The starting design was a 121-residue nanobody (VHH) modelled against the methanogenesis regulatory histidine kinase FilI of Methanothrix harundinacea. None of the binders described here was made or assayed, and both their structures and their binding outcomes are computed predictions.

Target sequence, possibly a single domain of the protein: RDRLLSASAAASYSLLVNYDIDQIIIDVLQLLGEAVEADRAYIFENQTVDGEVLMSQRYEWTKGEVEPQINNPVLQSLPYHPDSSTFYEIISRGRPYVGLVKDLPESERAYLAPQGIVSILIVPIFVEDRLWGFIGFDDCHRERFWSNGEISVLQVAAGSIGGAFIR

Starting nanobody, numbered sequentially rather than by an antibody scheme: DVQLVESGGGLVQPGGSLRLSCAASGFTFSRYHMGWFRQAPGKEREFIGSINESGGSTHYADSEKGRFTISRDNSKNTLYLQMNSLRPEDTAVYYCAASKFWTDYFEYDYWGQGTLVTVSS

Predicted complex (target, then binder):
């Protein structure tokens, strides 16, 4: 927890003082991903096409030998499937999405299980009061508990990331 | 009619051990992650730890290290808390709780009535 607080503070400072946002976001994902001992950390950005909200992975950090997903075309222009999944409704209201992949609805498992994900945490990113996208953390090796302390600190970090995208 | 019923509480001397049980009924026990909480007199309820639905993984609060062990037996719909090396500050009402999500970020779905543990010299 102290490690995560320190990482979140360092990430927030880097986001405030640097203008090369693409490289800084990757560094932030590494800081946060290592602090929570995740196997992947990533950011998806939303886009609206013909009234439908789609998500695309834009940034990724992976730990060691974990297979990267940044070039996976399935993760580009991906619909939220609001008719069969509550994921969009949950995160658009500012709530974290947390769970074991085996406990999630089949529509979500179809995108998560092939990536080797066992446990997932998703925290929404808002820019000017709209759902810009989200930051996610994967554990690919174990079923893990996500504590309220961890989630709360990561919610603050997500706010800092959203603030950086305004600039 | 969901029920979680804790048992095994009582009076124990410092350094002693107790095993608490939590019997579940009225829901599919094996689909729920389980947690233990306690509330000491005059204090807020405190998270002790949690075990996932299969029993394969556990998580303990940072303040709790090495004295307590959480386990479950899904064939008996029962959750356990083994408490060793008990101290007077462990005196509290102990509660089990069930959640669909393996986290303490959300309020747990079901709660027991509690069992009193008193550690007295």
């Amino acid at each position: 927890r102290d490690r995560l607080l320190s990482a979140s503070a360092a990430a927030s400072y880097s986001l405030l003082v640097n203008y090369d946002i693409d490289q800084i976001i990757i560094d932030v994902l590494q800081l946060l991903g290592e602090a929570v001992e995740a196997d992947r950390a990533y950011i998806f950005e939303n886009q609206t096409v013909d009234g439908e909200v789609l998500m695309s992975q834009r940034y990724e950090w992976t730990k060691g030998e974990v297979e990267p997903q940044i070039n996976n075309p399935v993760l580009q222009s991906l619909p939220y499937h609001p008719d069969s999944s509550t994921f969009y409704e949950i995160i658009s209201r500012g709530r974290p999405y947390v769970g074991l992949v085996k406990d999630l609805p089949e529509s979500e498992r179809a995108y998560l299980a092939p990536q080797g994900i066992v446990s997932i945490l998703i925290v929404p990113i808002f820019v000017e009061d709209r759902l810009w996208g989200f930051i996610g953390f994967d554990d690919c090796h174990r079923e893990r508990f996500w504590s309220n302390g961890e989630i709360s600190v990561l919610q603050v970090a997500a706010g800092s990331i959203g603030g950086a995208f305004i600039r | 009619d969901v029920q979680l019923v804790e048992s095994g509480g009582g009076l124990v001397q410092p350094g002693g051990s107790l095993r608490l049980s939590c019997a579940a009924s009225g829901f599919t026990f094996s689909r729920y992650h389980m947690g233990w909480f306690r509330q000491a007199p005059g204090k807020e309820r405190e998270f002790i730890g949690s075990i996932n639905e299969s029993g394969g993984s556990t998580h303990y609060a940072d303040s709790e290290k090495g004295r307590f062990t959480i386990s479950r037996d899904n064939s008996k719909n029962t959750l356990y808390l083994q408490m060793n090396s008990l101290r007077p500050e462990d005196t509290a009402v102990y509660y089990c709780a069930a959640s669909k999500f393996w986290t303490d970020y959300f309020e747990y779905d079901y709660w027991g009535q509690g069992t009193l543990v008193t550690v007295s010299s």

The nanobody sat around a target loop running from E143 to S147. Binder residues F47 in the framework, S50 and H59 in CDR2, and W102 and D104 in CDR3 all gathered on the ring of target F145. Binder T103 and D104 hydrogen-bonded to the target backbone at W146 and N148, respectively, while binder Y105 and F106 covered a neighbouring surface that included target R95, P96, V98 and I151. At a more polar patch, binder H33, N52 and E53 met target D103, E143 and K102, respectively. Each trial was built on the best design so far, called the baseline, and compared with it.

With S50T in place in the first trial, predicted binding was far weaker than for the baseline. The serine in CDR2 had rested against target F145, and the threonine variant could not be placed reliably on the target. Threonine adds only a methyl group, but it branches close to the backbone, so a reasonable inference is that there was little room beside the ring. The serine stayed.

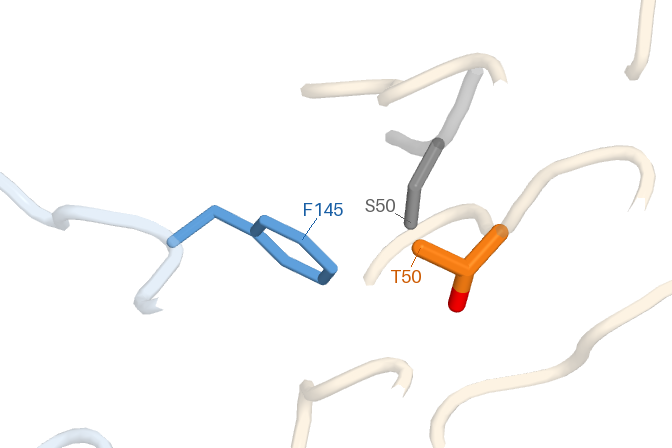
Binder replacement S50T beside target F145, with the old side chain in gray, the new one in orange and the target in blue. The close-ups each come from a single predicted structure, whose polar contacts are dashed; the text goes by what most predictions agree on, which may be fewer bonds.

The second trial, K100Q, left predicted binding about where it was. The lysine in CDR3 had only grazed target D103, and the glutamine did the same, while binder Y105 lost its packing against target Q155. Opposite charges can look like a useful pair, but this one was probably too loosely engaged to matter. The replacement was not kept.

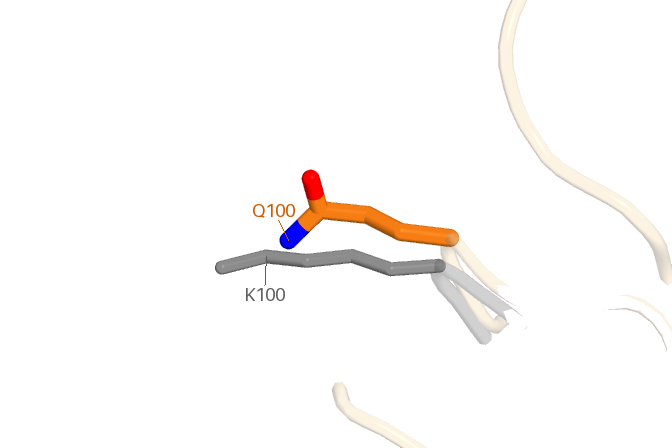
Binder replacement K100Q, with no target residue near enough to be drawn.

In the third trial, S50G was predicted to enhance affinity. Glycine gave up the serine's contact with target F145 and made no lasting contact of its own. Elsewhere, binder W102 gained a hydrogen bond to the backbone of target E143, and binder E53 was no longer near that residue's like charge, although packing was lost between binder W102 and target R144 and between binder Y105 and target Q155. Read alongside the threonine result, this suggests that less bulk at position 50 let the target loop settle more comfortably. S50G entered the baseline.

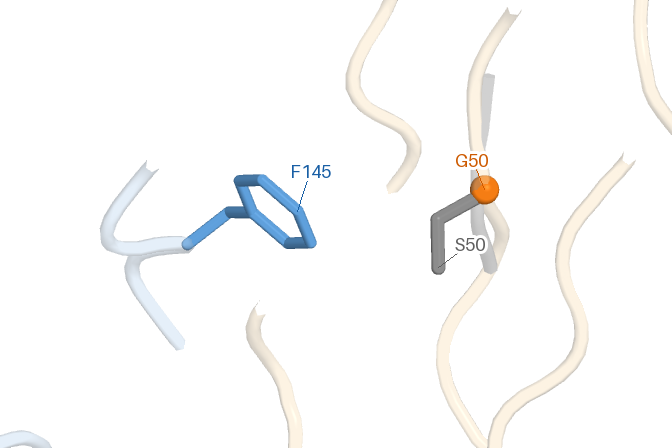
Binder replacement S50G, shown with target F145.

The fourth trial, F106H, was a large predicted regression from the new baseline. The phenylalanine in CDR3 had lain against target R95 and V98, whereas the histidine variant yielded no trustworthy bound arrangement. Histidine is smaller and more polar, and it may have been a poor cover for a valine and the hydrocarbon stem of an arginine. It was discarded.

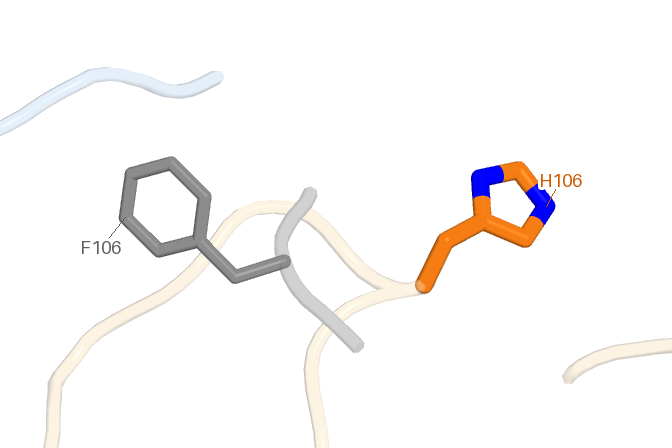
Binder replacement F106H, with the earlier binder overlaid on the new pose and no target residue within drawing range.

With N52R in the fifth trial, modelled binding fell far below that of the baseline. The asparagine in CDR2 had hydrogen-bonded to target E143. Arginine packed against that glutamate and formed a salt bridge with it, but also brought positive charge close to target K102. Among other shifts, binder S57 lost a hydrogen bond to the backbone of target E143. Repulsion and extra bulk plausibly outweighed the new ion pair, a reminder to judge a salt bridge together with its neighbours. The asparagine was retained.

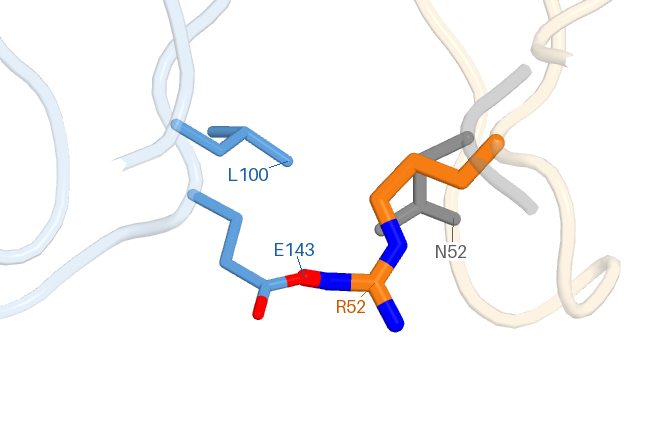
Binder replacement N52R, shown with target L100 and E143.

The computed consequence of F106W, in the sixth trial, was roughly preserved binding. Tryptophan kept the contacts with target R95 and V98 and also reached P96. Meanwhile, binder D104 stopped packing against target N148, and binder E53 traded an unfavourable approach to target D103 for one to E143. The site appeared to accept a larger aromatic ring without rewarding it, and the baseline did not change.

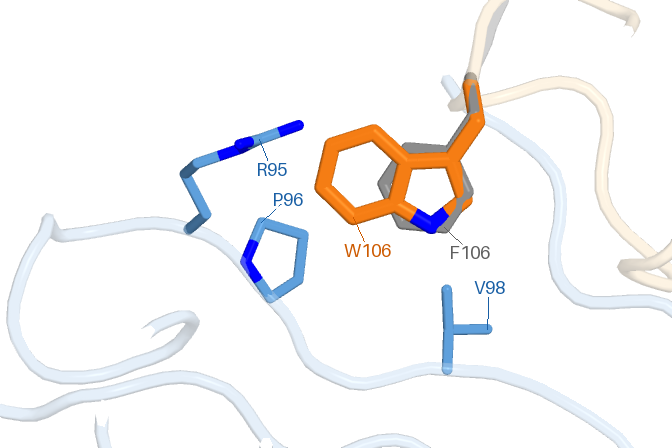
Binder replacement F106W among target R95, P96 and V98.

In the seventh trial, F106Y was a slightly affinity-enhancing change in the prediction. Tyrosine lay against target R95 and V98 as phenylalanine had, and added hydrogen bonds to the backbone of target P96 and V98. Its hydroxyl thus seemed to find polar partners while the ring kept its place. The gain may have been limited by the loss of the bond from binder S57 to the backbone of target E143. F106Y was carried forward with S50G.

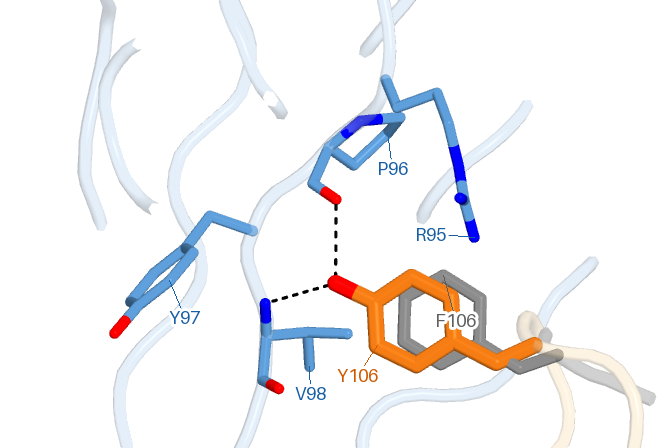
Binder replacement F106Y alongside target R95, P96, Y97 and V98.

The eighth trial, E53H/D104M, marked a steep predicted decline from the baseline. Binder E53 in CDR2 had formed a salt bridge with target K102. Binder D104 in CDR3 had fitted against target F145, S147 and N148 and hydrogen-bonded to the backbone of N148. The double variant had no dependable placement on the target. A mostly neutral histidine would be unlikely to keep the salt bridge, and methionine is a poor hydrogen-bond partner, but this trial could not apportion the blame. Neither replacement was kept.

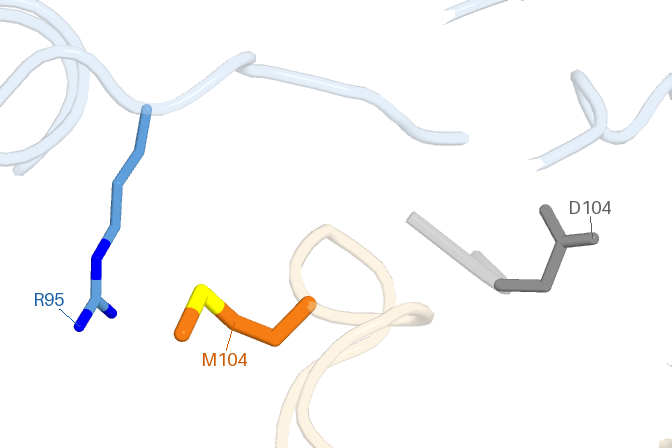
Binder replacement D104M and target R95, with the earlier binder superimposed on the new pose.

With E53Q alone, in the ninth trial, expected binding was about the same as for the baseline. Glutamine exchanged the salt bridge for hydrogen bonds to target K102 and D103 and removed a negative charge near target E143. Binder S57 regained its backbone bond and binder W102 added packing on target E143 and R144, but binder H33 lost its hydrogen bond to target D103. These changes apparently cancelled, implying that position 53 did not need a charge to face this mixed patch. The baseline kept its glutamate.

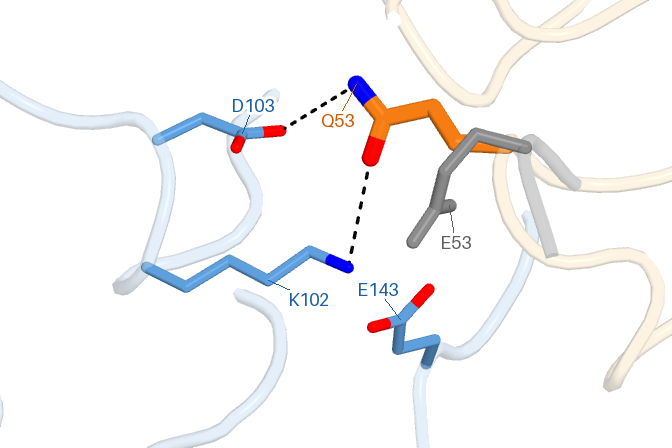
Binder replacement E53Q, shown with target K102, D103 and E143.

The predicted consequence of W102A, in the tenth trial, was greatly weakened binding. This CDR3 tryptophan had spanned target L100 and F145 while hydrogen-bonding to the backbone of target E143. With alanine, the model found no convincing way to seat the binder. A methyl group offers neither the broad surface of an indole nor its hydrogen-bond donor, so the tryptophan was probably an anchor. It remained in place.

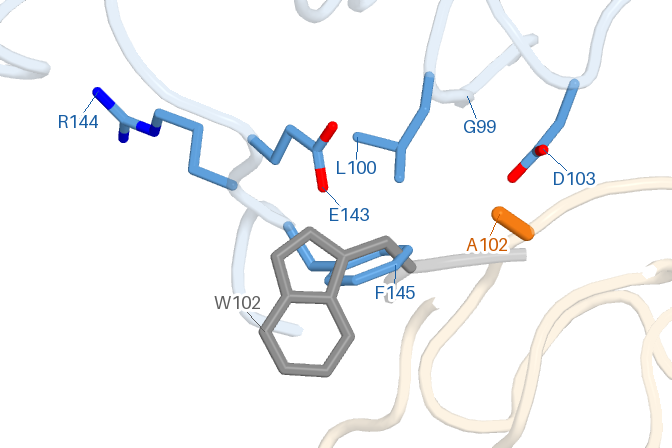
Binder replacement W102A amid target G99, L100, D103, E143, R144 and F145.

In the eleventh trial, E53D/H59Y was computed to enhance affinity slightly. Both positions lay in CDR2. The shorter aspartate kept the salt bridge with target K102, though it sat near the like charges of target D103 and E143. Tyrosine preserved the histidine's contact with target F145 and extended to S147, and binder S57 recovered its bond to the backbone of target E143. Broader packing is a plausible explanation, but neither replacement was tried alone, so the credit belongs to the pair. Both joined the baseline.

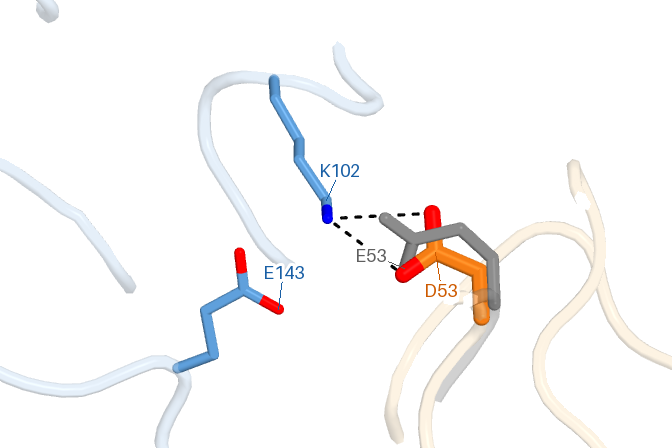
Binder replacement E53D near target K102 and E143.

The twelfth trial, D104T, was a large step back from the baseline in predicted binding. The aspartate had nestled against target F145 and N148 and bonded to the latter's backbone, and the threonine variant's position on the target was uncertain. Threonine is polar, but its branched side chain may not reproduce the reach and geometry of a carboxylate. This agreed with the earlier trial that included D104M, and the aspartate stayed.

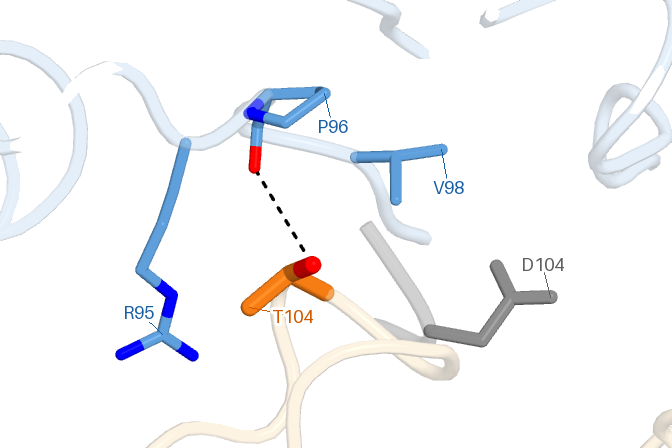
Binder replacement D104T with target R95, P96 and V98, the earlier binder overlaid on the new pose.

With H33A in the thirteenth trial, modelled binding was much weaker than for the baseline. The CDR1 histidine had hydrogen-bonded to target D103, and no reliable complex emerged with alanine. That bond alone does not explain the result, since it had also vanished with E53Q at little net cost. The glutamine may have compensated through its own bond to target D103, or the histidine ring may have supported the surrounding binder loops. The replacement was set aside.

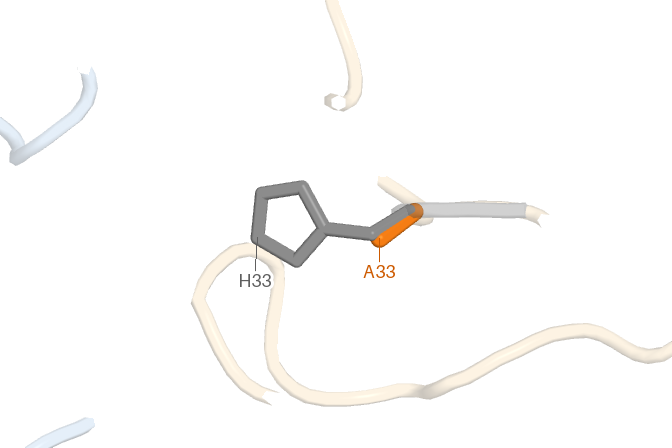
Binder replacement H33A, with the earlier binder superimposed on the new pose and no target residue close enough to show.

The computed consequence of Y59I/T103L, in the fourteenth trial, was sharply weakened binding. Binder Y59 had covered target F145 and S147, while binder T103 in CDR3 had touched target V98 and hydrogen-bonded to the backbone of target W146. The variant could not be positioned with confidence. Losing the aromatic ring, the threonine hydroxyl or both could have been responsible, and neither replacement was adopted.

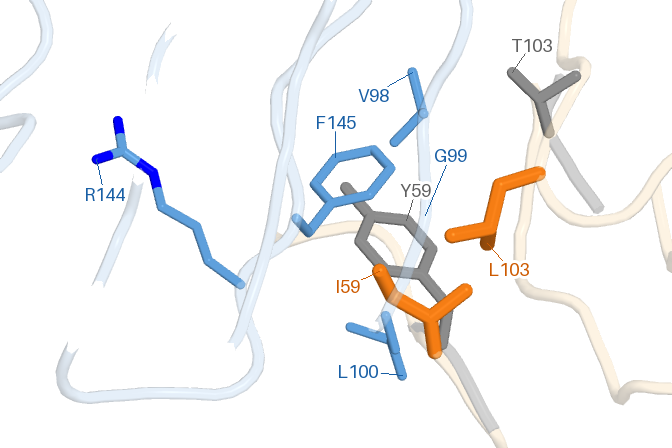
Binder replacements Y59I/T103L with target V98, G99, L100, R144 and F145, the earlier binder overlaid on the new pose.

The best design overall was S50G/E53D/H59Y/F106Y. It was predicted to bind far better than the starting nanobody, and its interface was modelled with confidence.

Final sequence: DVQLVESGGGLVQPGGSLRLSCAASGFTFSRYHMGWFRQAPGKEREFIGGINDSGGSTYYADSEKGRFTISRDNSKNTLYLQMNSLRPEDTAVYYCAASKFWTDYYEYDYWGQGTLVTVSS

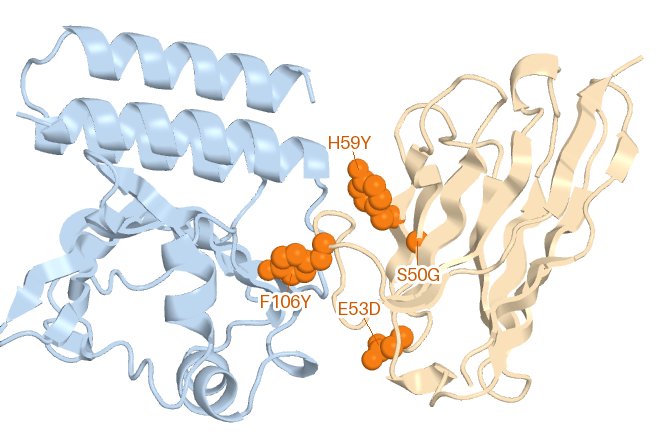
The whole final complex, with the target in pale blue, the binder in pale orange and the side chains that differ from the start as orange spheres.

Taken together, the predictions favoured a binder that enclosed target F145 with the aromatic side chains of F47, Y59 and W102 while leaving space at position 50, where glycine did best. They also favoured hydrogen bonds to the target's exposed backbone, made by binder S57, W102, T103, D104 and Y106. On the adjoining surface, binder Y105 rested on target P96, N148 and I151, and position 106 called for a large aromatic ring against target R95 and V98, with tyrosine slightly ahead of phenylalanine and tryptophan.

At the charged patch formed by target K102, D103 and E143, the predictions favoured keeping binder H33 and N52, while position 53 accepted glutamate, glutamine or, alongside Y59, aspartate. They argued against threonine at binder position 50 or 104, arginine at 52, histidine at 106 and alanine at 33 or 102. The pairs E53H/D104M and Y59I/T103L, each of which put a hydrophobic side chain where a polar residue had bonded to the target backbone, were also strongly disfavoured.